# Fitting a nanobody to a UBP-type domain

How can one binder suit a surface that mixes charged side chains, aromatic rings and exposed backbone? This site on a UBP-type domain-containing protein, made largely of loops, poses that problem: burying nonpolar surface is favorable, but polar groups that lose their water need new partners.

Target sequence: MTSDTGIDPTVPPSGTGCVECDAADGWWFHLRRCASCGHVGCCDSSPGQHATGHYRSTGHPVVQSFEPGEEWYWDYATSEVRESGPELAPPGSHPADQPSPGPAGRVPADWASTLHR

Starting nanobody: QVQLQESGGGLVQPGGSLRLSCAASGFTLSRHDNYWVRQAPEKGLEWVSTIRGATGSTYYKDSVKGRFTVSRDNAKNTLYLQMNSLKPEDAAQYYCATMIDYGPGPIYYRGQGTQVTVSS

The predicted pose of the binder on its target:
Amino acid sequence: MTSDTGIDPTVPPSGTGCVECDAADGWWFHLRRCASCGHVGCCDSSPGQHATGHYRSTGHPVVQSFEPGEEWYWDYATSEVRESGPELAPPGSHPADQPSPGPAGRVPADWASTLHR
Amino acid sequence: QVQLQESGGGLVQPGGSLRLSCAASGFTLSRHDNYWVRQAPEKGLEWVSTIRGATGSTYYKDSVKGRFTVSRDNAKNTLYLQMNSLKPEDAAQYYCATMIDYGPGPIYYRGQGTQVTVSS
């Protein structure tokens, strides 16, 4: 019987940016990669919150940070962070030269004025 | 427990230089994205510079590019902004800020700031 962990380490990410933001010329702070199907979506501090939207539509509960140098997972179903897990199919992050917020050319000039603590 | 404390502001003449420091505690700077932002009177918060966590890549607002340099000292857990060729337009309260990401989205933290005044 296949474990119902919400992780398939053989599935590569969908691309290097948020799928929905790329289609709509949107922007993001950080990216998350669905550990089940590889969907890359933007985090909850981003305008689109597409990683959460993906969880809501698919039920896939686990994402990994798609930021360079980060390996932690977030489990939407339990609201828990996992510090480690199996190595997922490469690439492990978006390109190292991508800014945050990003991507270059889509971030509003006044983005910092909208920040809250 | 997360704390950011800026220092190094002051009064400088046009064309002068200042180096701002931001001492961080309660987290490791190099694991997160770090920013310098500023606020002048009657203006909103304005992004100035970014240094990315693990990669160390740096980015600058066009108007400061070539004059400002962001850097960090990981052993001291301190962020710096070297400001050269200062202009009156650079006068502002300067803040260091960090996006600490550990869950569904990052949490934004900012210090209390340090004042930079540019006048003759």
């Amino acid at each position: 019987m296949t474990s119902d962990t919400g992780i398939d380490p053989t599935v590569p990410p969908s691309g290097t940016g948020c799928v929905e933001c790329d289609a709509a010329d949107g922007w993001w702070f950080h990216l998350r990669r669905c550990a089940s199907c590889g969907h890359v979506g933007c985090c909850d501090s981003s305008p689109g919150q597409h990683a959460t939207g993906h969880y809501r539509s698919t039920g896939h509960p686990v994402v990994q940070s798609f930021e360079p140098g980060e390996e932690w997972y977030w489990d939407y179903a339990t609201s828990e962070v996992r510090e480690s897990g199996p190595e997922l199919a490469p690439p492990g992050s978006h390109p190292a030269d991508q800014p945050s917020p990003g991507p270059a050319g889509r971030v509003p000039a006044d983005w910092a004025s909208t920040l809250h603590r | 427990q997360v704390q950011l404390q800026e220092s190094g502001g002051g009064l400088v003449q046009p064309g002068g230089s200042l180096r701002l420091s931001c001492a961080a505690s309660g987290f490791t700077l190099s694991r997160h994205d770090n920013y310098w932002v500023r606020q002048a009177p009657e203006k909103g918060l304005e992004w100035v510079s970014t240094i990315r966590g693990a990669t160390g890549s740096t980015y600058y607002k066009d108007s400061v590019k070539g004059r400002f340099t962001v850097s960090r000292d990981n052993a001291k857990n301190t962020l710096y902004l070297q400001m050269n060729s200062l202009k009156p337009e650079d006068a502002a309260q300067y803040y260091c800020a960090t996006m600490i990401d550990y869950g569904p989205g990052p949490i934004y933290y900012r210090g209390q700031g340090t004042q930079v005044t540019v006048s003759s």

Every structure and outcome here is computed, and none comes from a binding measurement. Residues are numbered sequentially along each chain, not by an antibody scheme. Each mutant is built on, and compared with, the best design so far.

## 1. Y59P+D101T

What happens when the binder's CDR2 and CDR3 loops receive Y59P+D101T?

Result: Predicted affinity falls sharply. Tyr59 hydrogen-bonds to the target's Asp97 backbone and rests against its Pro99; proline does neither. Thr101 reaches target Arg32 through a backbone hydrogen bond but loses aspartate's salt bridge to it and hydrogen bond to target His30. Either swap could be responsible.

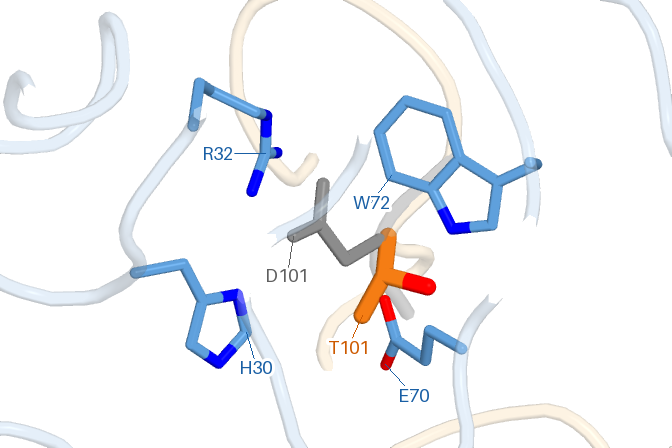
D101T near target His30, Arg32, Glu70 and Trp72, with the old side chain gray, the new one orange and target residues blue. Throughout, dashed lines are the polar contacts of just the one model drawn; the text counts only contacts that most of the models share.

## 2. R52Y

How does R52Y, in CDR2, fare?

Result: Predicted affinity falls. Arg52 forms a salt bridge with target Glu67 and hydrogen-bonds to the target's Gln98 backbone. Tyrosine instead lies against target Pro99 and Ser100, bonding to the latter's backbone, which apparently does not compensate.

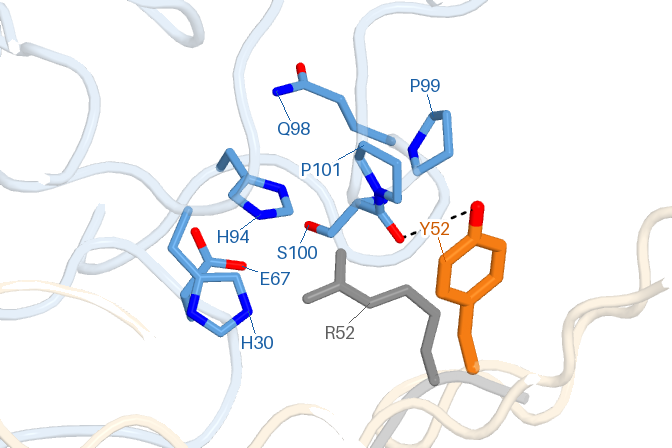
R52Y with target Glu67, Gln98, Pro99 and Ser100.

## 3. Y59D

What does Y59D do?

Result: It lowers predicted affinity. Aspartate keeps neither of tyrosine's contacts with target Asp97 and Pro99, probably because it is shorter and has no ring.

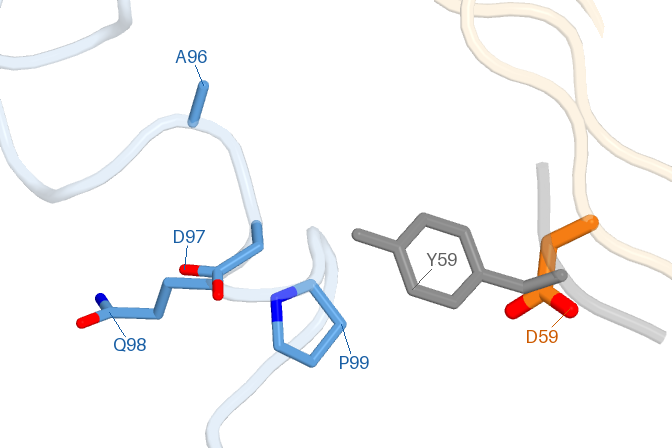
Y59D beside target Asp97 and Pro99.

## 4. D101Y

What if D101Y puts a ring in place of an acid?

Result: Predicted affinity falls steeply. The swap removes the charge that pairs with target Arg32 and adds bulk, but the mutant cannot be placed reliably, so the cause is uncertain.

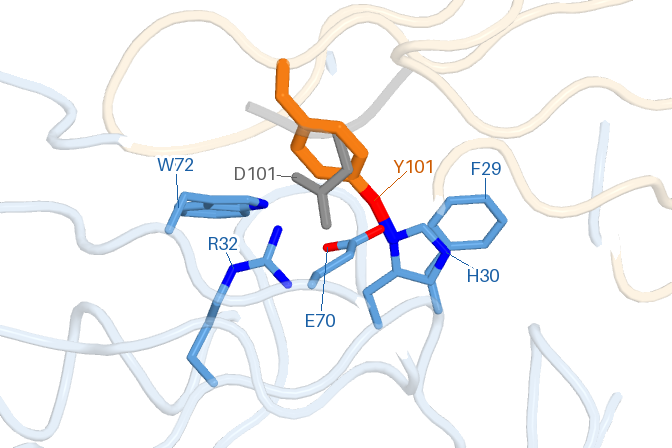
D101Y among target His30, Arg32 and Trp72.

## 5. R52T

How does a small polar side chain, R52T, compare?

Result: Predicted affinity drops. Threonine makes no lasting contact, presumably falling short of target Glu67 and Gln98. Binder Thr55 also leaves target Pro68.

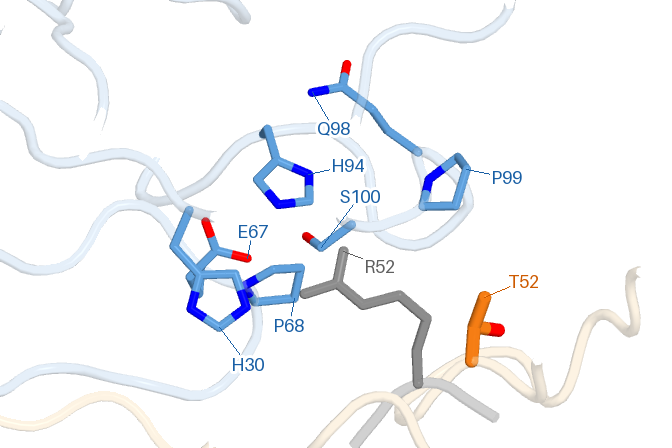
R52T with target Glu67, Pro68 and Gln98.

## 6. G103F+Y108V

What follows from G103F+Y108V, both in CDR3?

Result: Predicted affinity falls. Phe103 trades glycine's backbone hydrogen bond to target Arg32 for packing against target Arg32, Asp44 and Trp74. Val108 keeps tyrosine's contact with target Leu115 but not His116. The two effects cannot be separated.

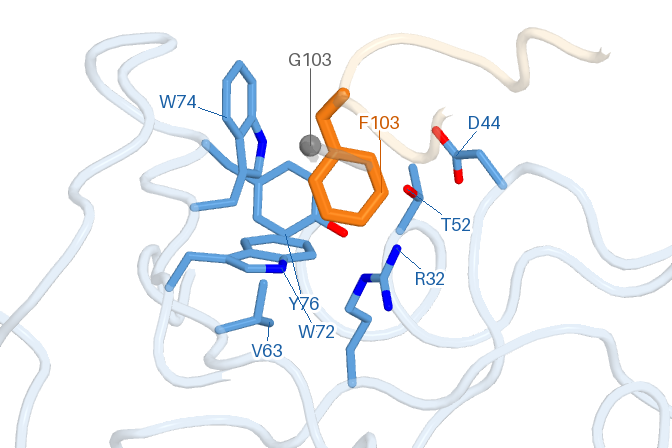
G103F near target Arg32, Asp44 and Trp74.

## 7. G103V

What about G103V alone?

Result: This swap reduces predicted affinity. Valine touches target Trp74 but gives up glycine's bond to target Arg32, while binder Tyr35 loses its hydrogen bond to the target's Ser100 backbone. A side chain here may disturb how the binder sits.

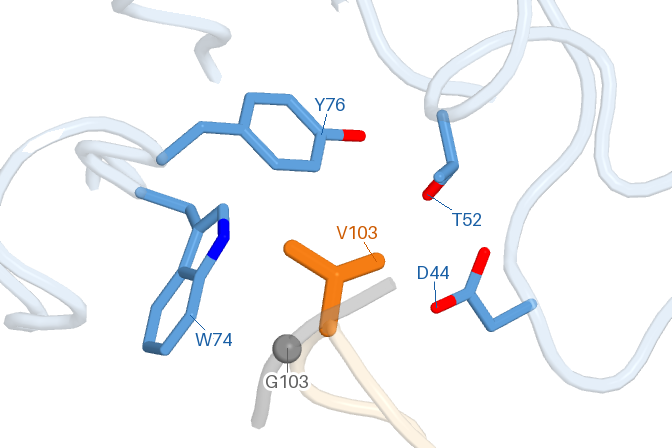
G103V near target Asp44, Trp74 and Tyr76, with the old binder overlaid on the new pose.

## 8. Y59K

What does a positive charge, Y59K, bring?

Result: A large fall in predicted affinity. Although target Asp97 is nearby, lysine finds no stable partner, and tyrosine's contacts vanish. Binder Tyr35 and Thr55 also lose contacts. With either charge unfavorable, the missing tyrosine seems the common cause.

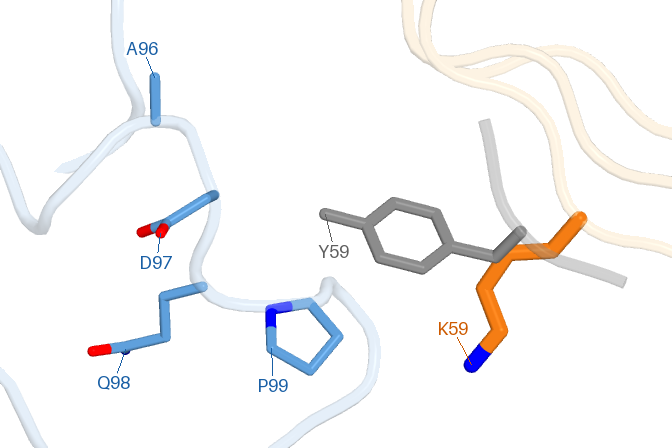
Y59K beside target Asp97 and Pro99.

## 9. Y35Q+Y108F

How does replacing tyrosines in CDR1 and CDR3, Y35Q+Y108F, turn out?

Result: Predicted affinity falls sharply, and no dependable pose emerges. Glutamine removes the ring that meets target Trp111, while phenylalanine removes only a hydroxyl near target Leu115 and His116. The first swap is chemically larger, but neither is tested alone.

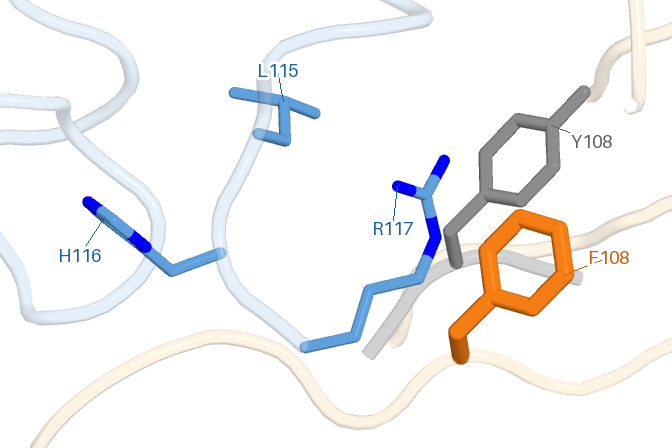
Y108F with target Leu115, His116 and Arg117.

## 10. S57P

What is the effect of S57P in CDR2?

Result: Predicted affinity rises, and the swap is carried forward. Serine only grazes target Ala96, and proline grazes target Ala96 and Asp97, so contacts explain little. Proline's restricted backbone may steady the loop.

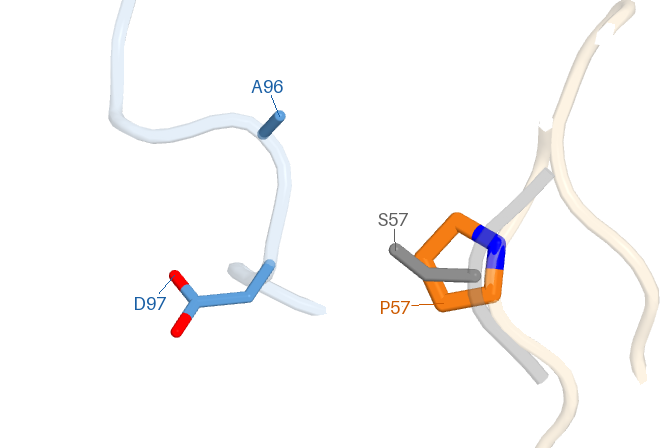
S57P beside target Ala96 and Asp97.

## 11. A54R+T55G

What happens with A54R+T55G in the same loop?

Result: Predicted affinity rises, so both swaps stay. In the Pro57 design, neither Ala54 nor Thr55 holds a lasting contact. Arg54 hydrogen-bonds to the target's Gly69 backbone and lies along its Gly69 and Glu70, where a positive charge plausibly suits the acidic surroundings. Gly55 has no stable contact but might help the loop turn, so credit belongs to the pair.

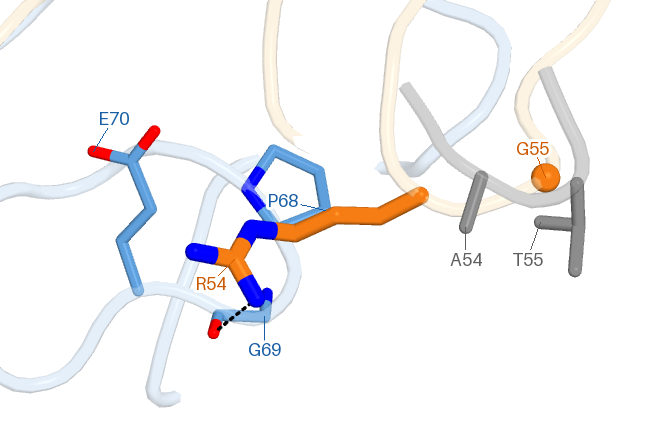
A54R+T55G near target Pro68, Gly69 and Glu70.

## 12. R52K

How does R52K, one base for another, compare?

Result: Predicted affinity falls steeply. Lysine keeps the salt bridge to target Glu67 and bonds to target Ser100, but loses arginine's contacts with target Gln98 and Pro99. Binder Tyr35 loses its hydrogen bond too. Arginine's flat group, with its several donors, appears to matter beyond charge.

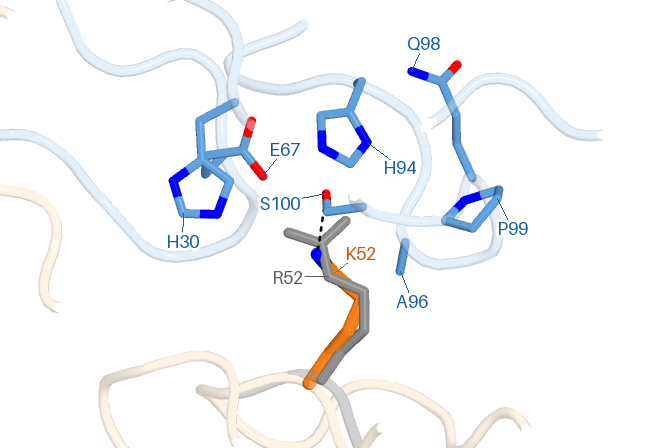
R52K with target Glu67, Gln98, Pro99 and Ser100.

## 13. P57R

What does P57R do?

Result: It sharply lowers predicted affinity. Arginine rests against target Asp97, which proline only brushes, but binder Arg52 and Arg54 lose their packing against target Pro99 and Glu70, respectively. This fits the idea that proline organizes CDR2.

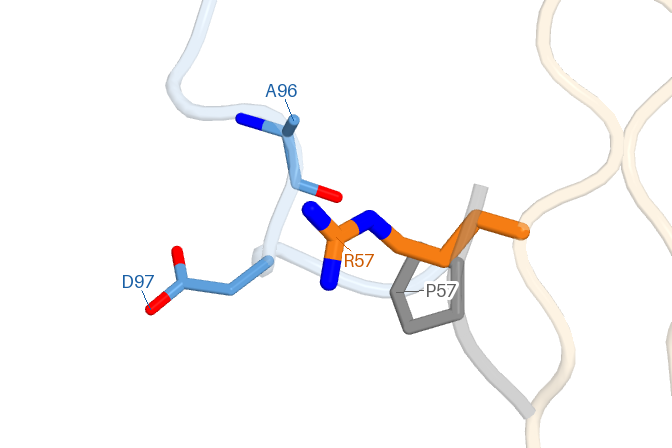
P57R beside target Ala96 and Asp97.

## 14. Y109R

What comes of Y109R, at the end of CDR3?

Result: Predicted affinity falls. Neither residue touches the target consistently, and binder Met99 even gains contact with target Leu115, so the contacts leave this unexplained.

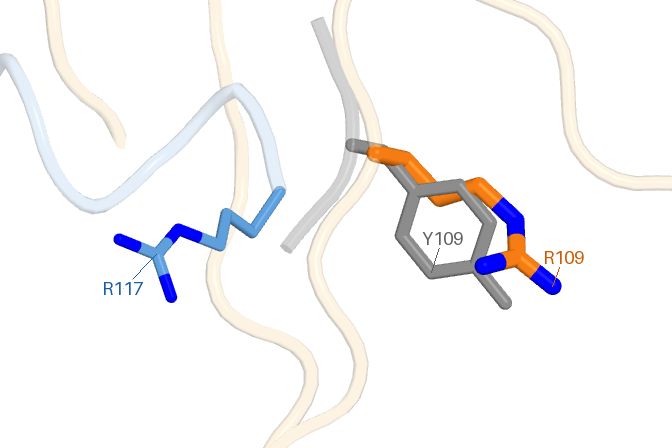
Y109R with target Arg117.

## 15. P106L

How does P106L, within CDR3, fare?

Result: Predicted affinity rises, making this the best design so far. Leucine retains proline's contacts with target His30, Cys43 and Ser45 and also reaches target Phe29, probably burying more nonpolar surface. Binder Leu45 and Gly105 gain backbone hydrogen bonds to target Ser113 and Arg32, respectively, although binder Tyr102 loses contacts.

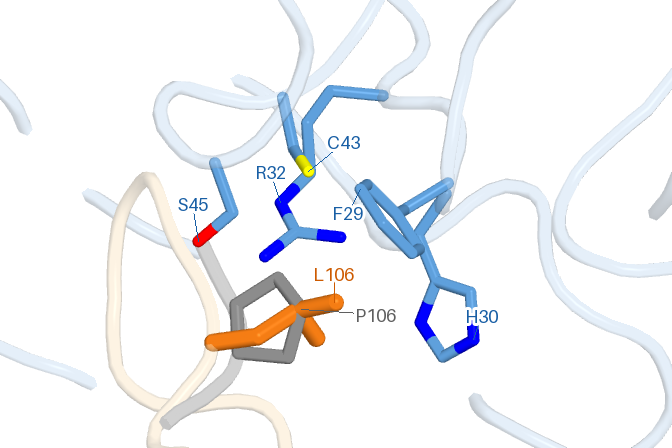
P106L among target Phe29, His30, Cys43 and Ser45.

## 16. Y35V+D101T

What follows from Y35V+D101T?

Result: A steep fall in predicted affinity. Val35 loses tyrosine's bond to target Ser100 and hardly reaches target Trp111. Thr101 hydrogen-bonds to target His30 and Arg32 but cannot form aspartate's salt bridge. Both losses may contribute.

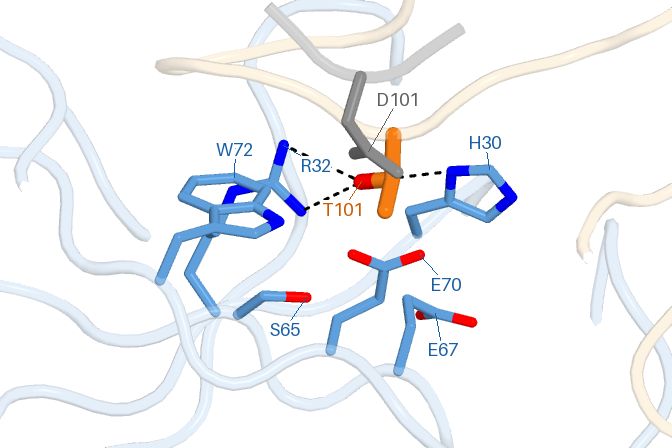
D101T among target His30, Arg32, Glu67, Glu70 and Trp72.

## 17. G103L+L106A

What if G103L+L106A redistributes bulk along CDR3?

Result: Predicted affinity drops sharply. There is no trustworthy pose, so explanations are tentative: Leu103 may crowd the loop near target Arg32, while Ala106 may be too short to reach target Phe29.

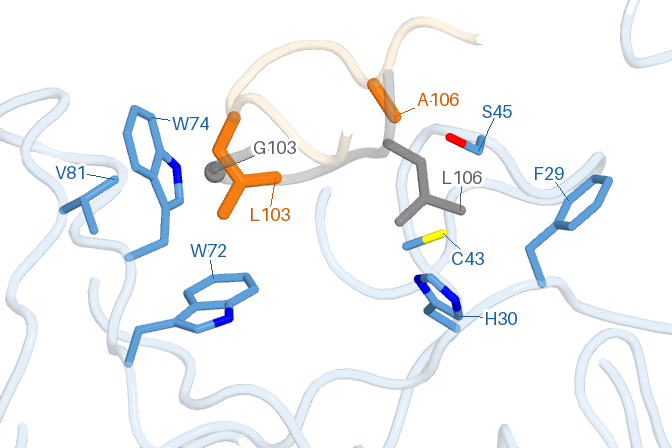
G103L+L106A with target Phe29, His30, Trp72 and Trp74.

## 18. G103I

What does G103I do by itself?

Result: Predicted affinity falls a long way. Isoleucine contacts target Arg32, Trp74 and Tyr76, but glycine's backbone bond disappears and the binder shifts. Binder Tyr35, Leu45 and Arg52 all lose hydrogen bonds, suggesting that bulk here unsettles distant parts of the interface.

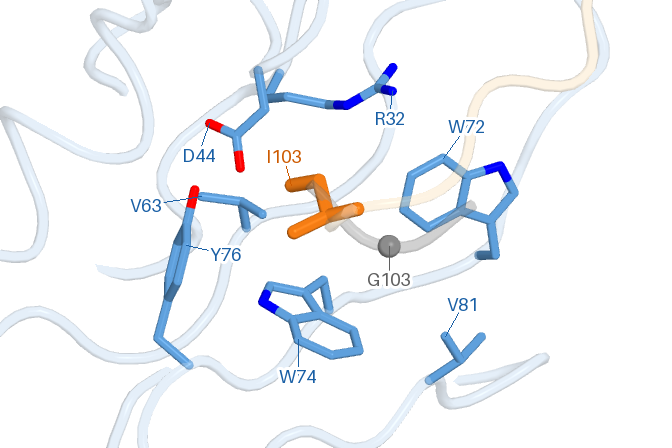
G103I near target Arg32, Trp74 and Tyr76.

## What this target wants

The best design overall carries A54R+T55G+S57P+P106L, and its predicted affinity is far above that of the starting nanobody.

Final sequence: QVQLQESGGGLVQPGGSLRLSCAASGFTLSRHDNYWVRQAPEKGLEWVSTIRGRGGPTYYKDSVKGRFTVSRDNAKNTLYLQMNSLKPEDAAQYYCATMIDYGPGLIYYRGQGTQVTVSS

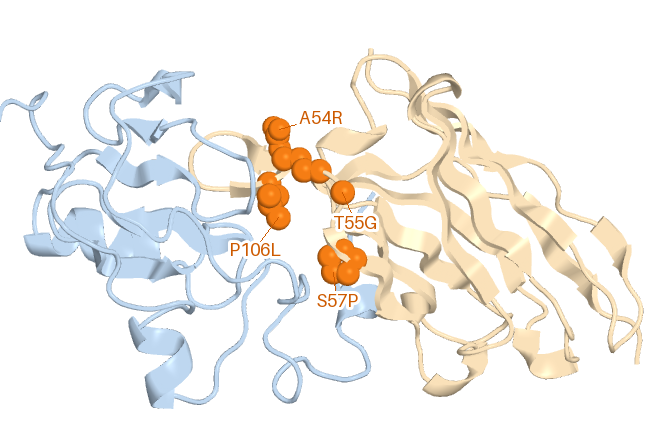
The final complex, with the target pale blue, the binder pale orange and side chains that differ from the start as orange spheres.

The predictions favor binder side chains that combine hydrogen bonding with packing: arginine at 52 facing target Glu67, aspartate at 101 facing target Arg32 and His30, and tyrosine at 59 against target Asp97 and Pro99. Tyrosines at 35 and 108 also seem worth keeping, though they are changed only in pairs of swaps.

In the binder's CDR3, the models prefer glycine at 103 and a nonpolar leucine at 106, reaching target Phe29. In CDR2, they prefer proline at 57 and Arg54 together with Gly55.

They disfavor bulk at binder position 103, a charged residue at 59, loss of the acid at 101 and even lysine at 52. A new local contact is often a poor trade in these predictions when established hydrogen bonds are lost with it.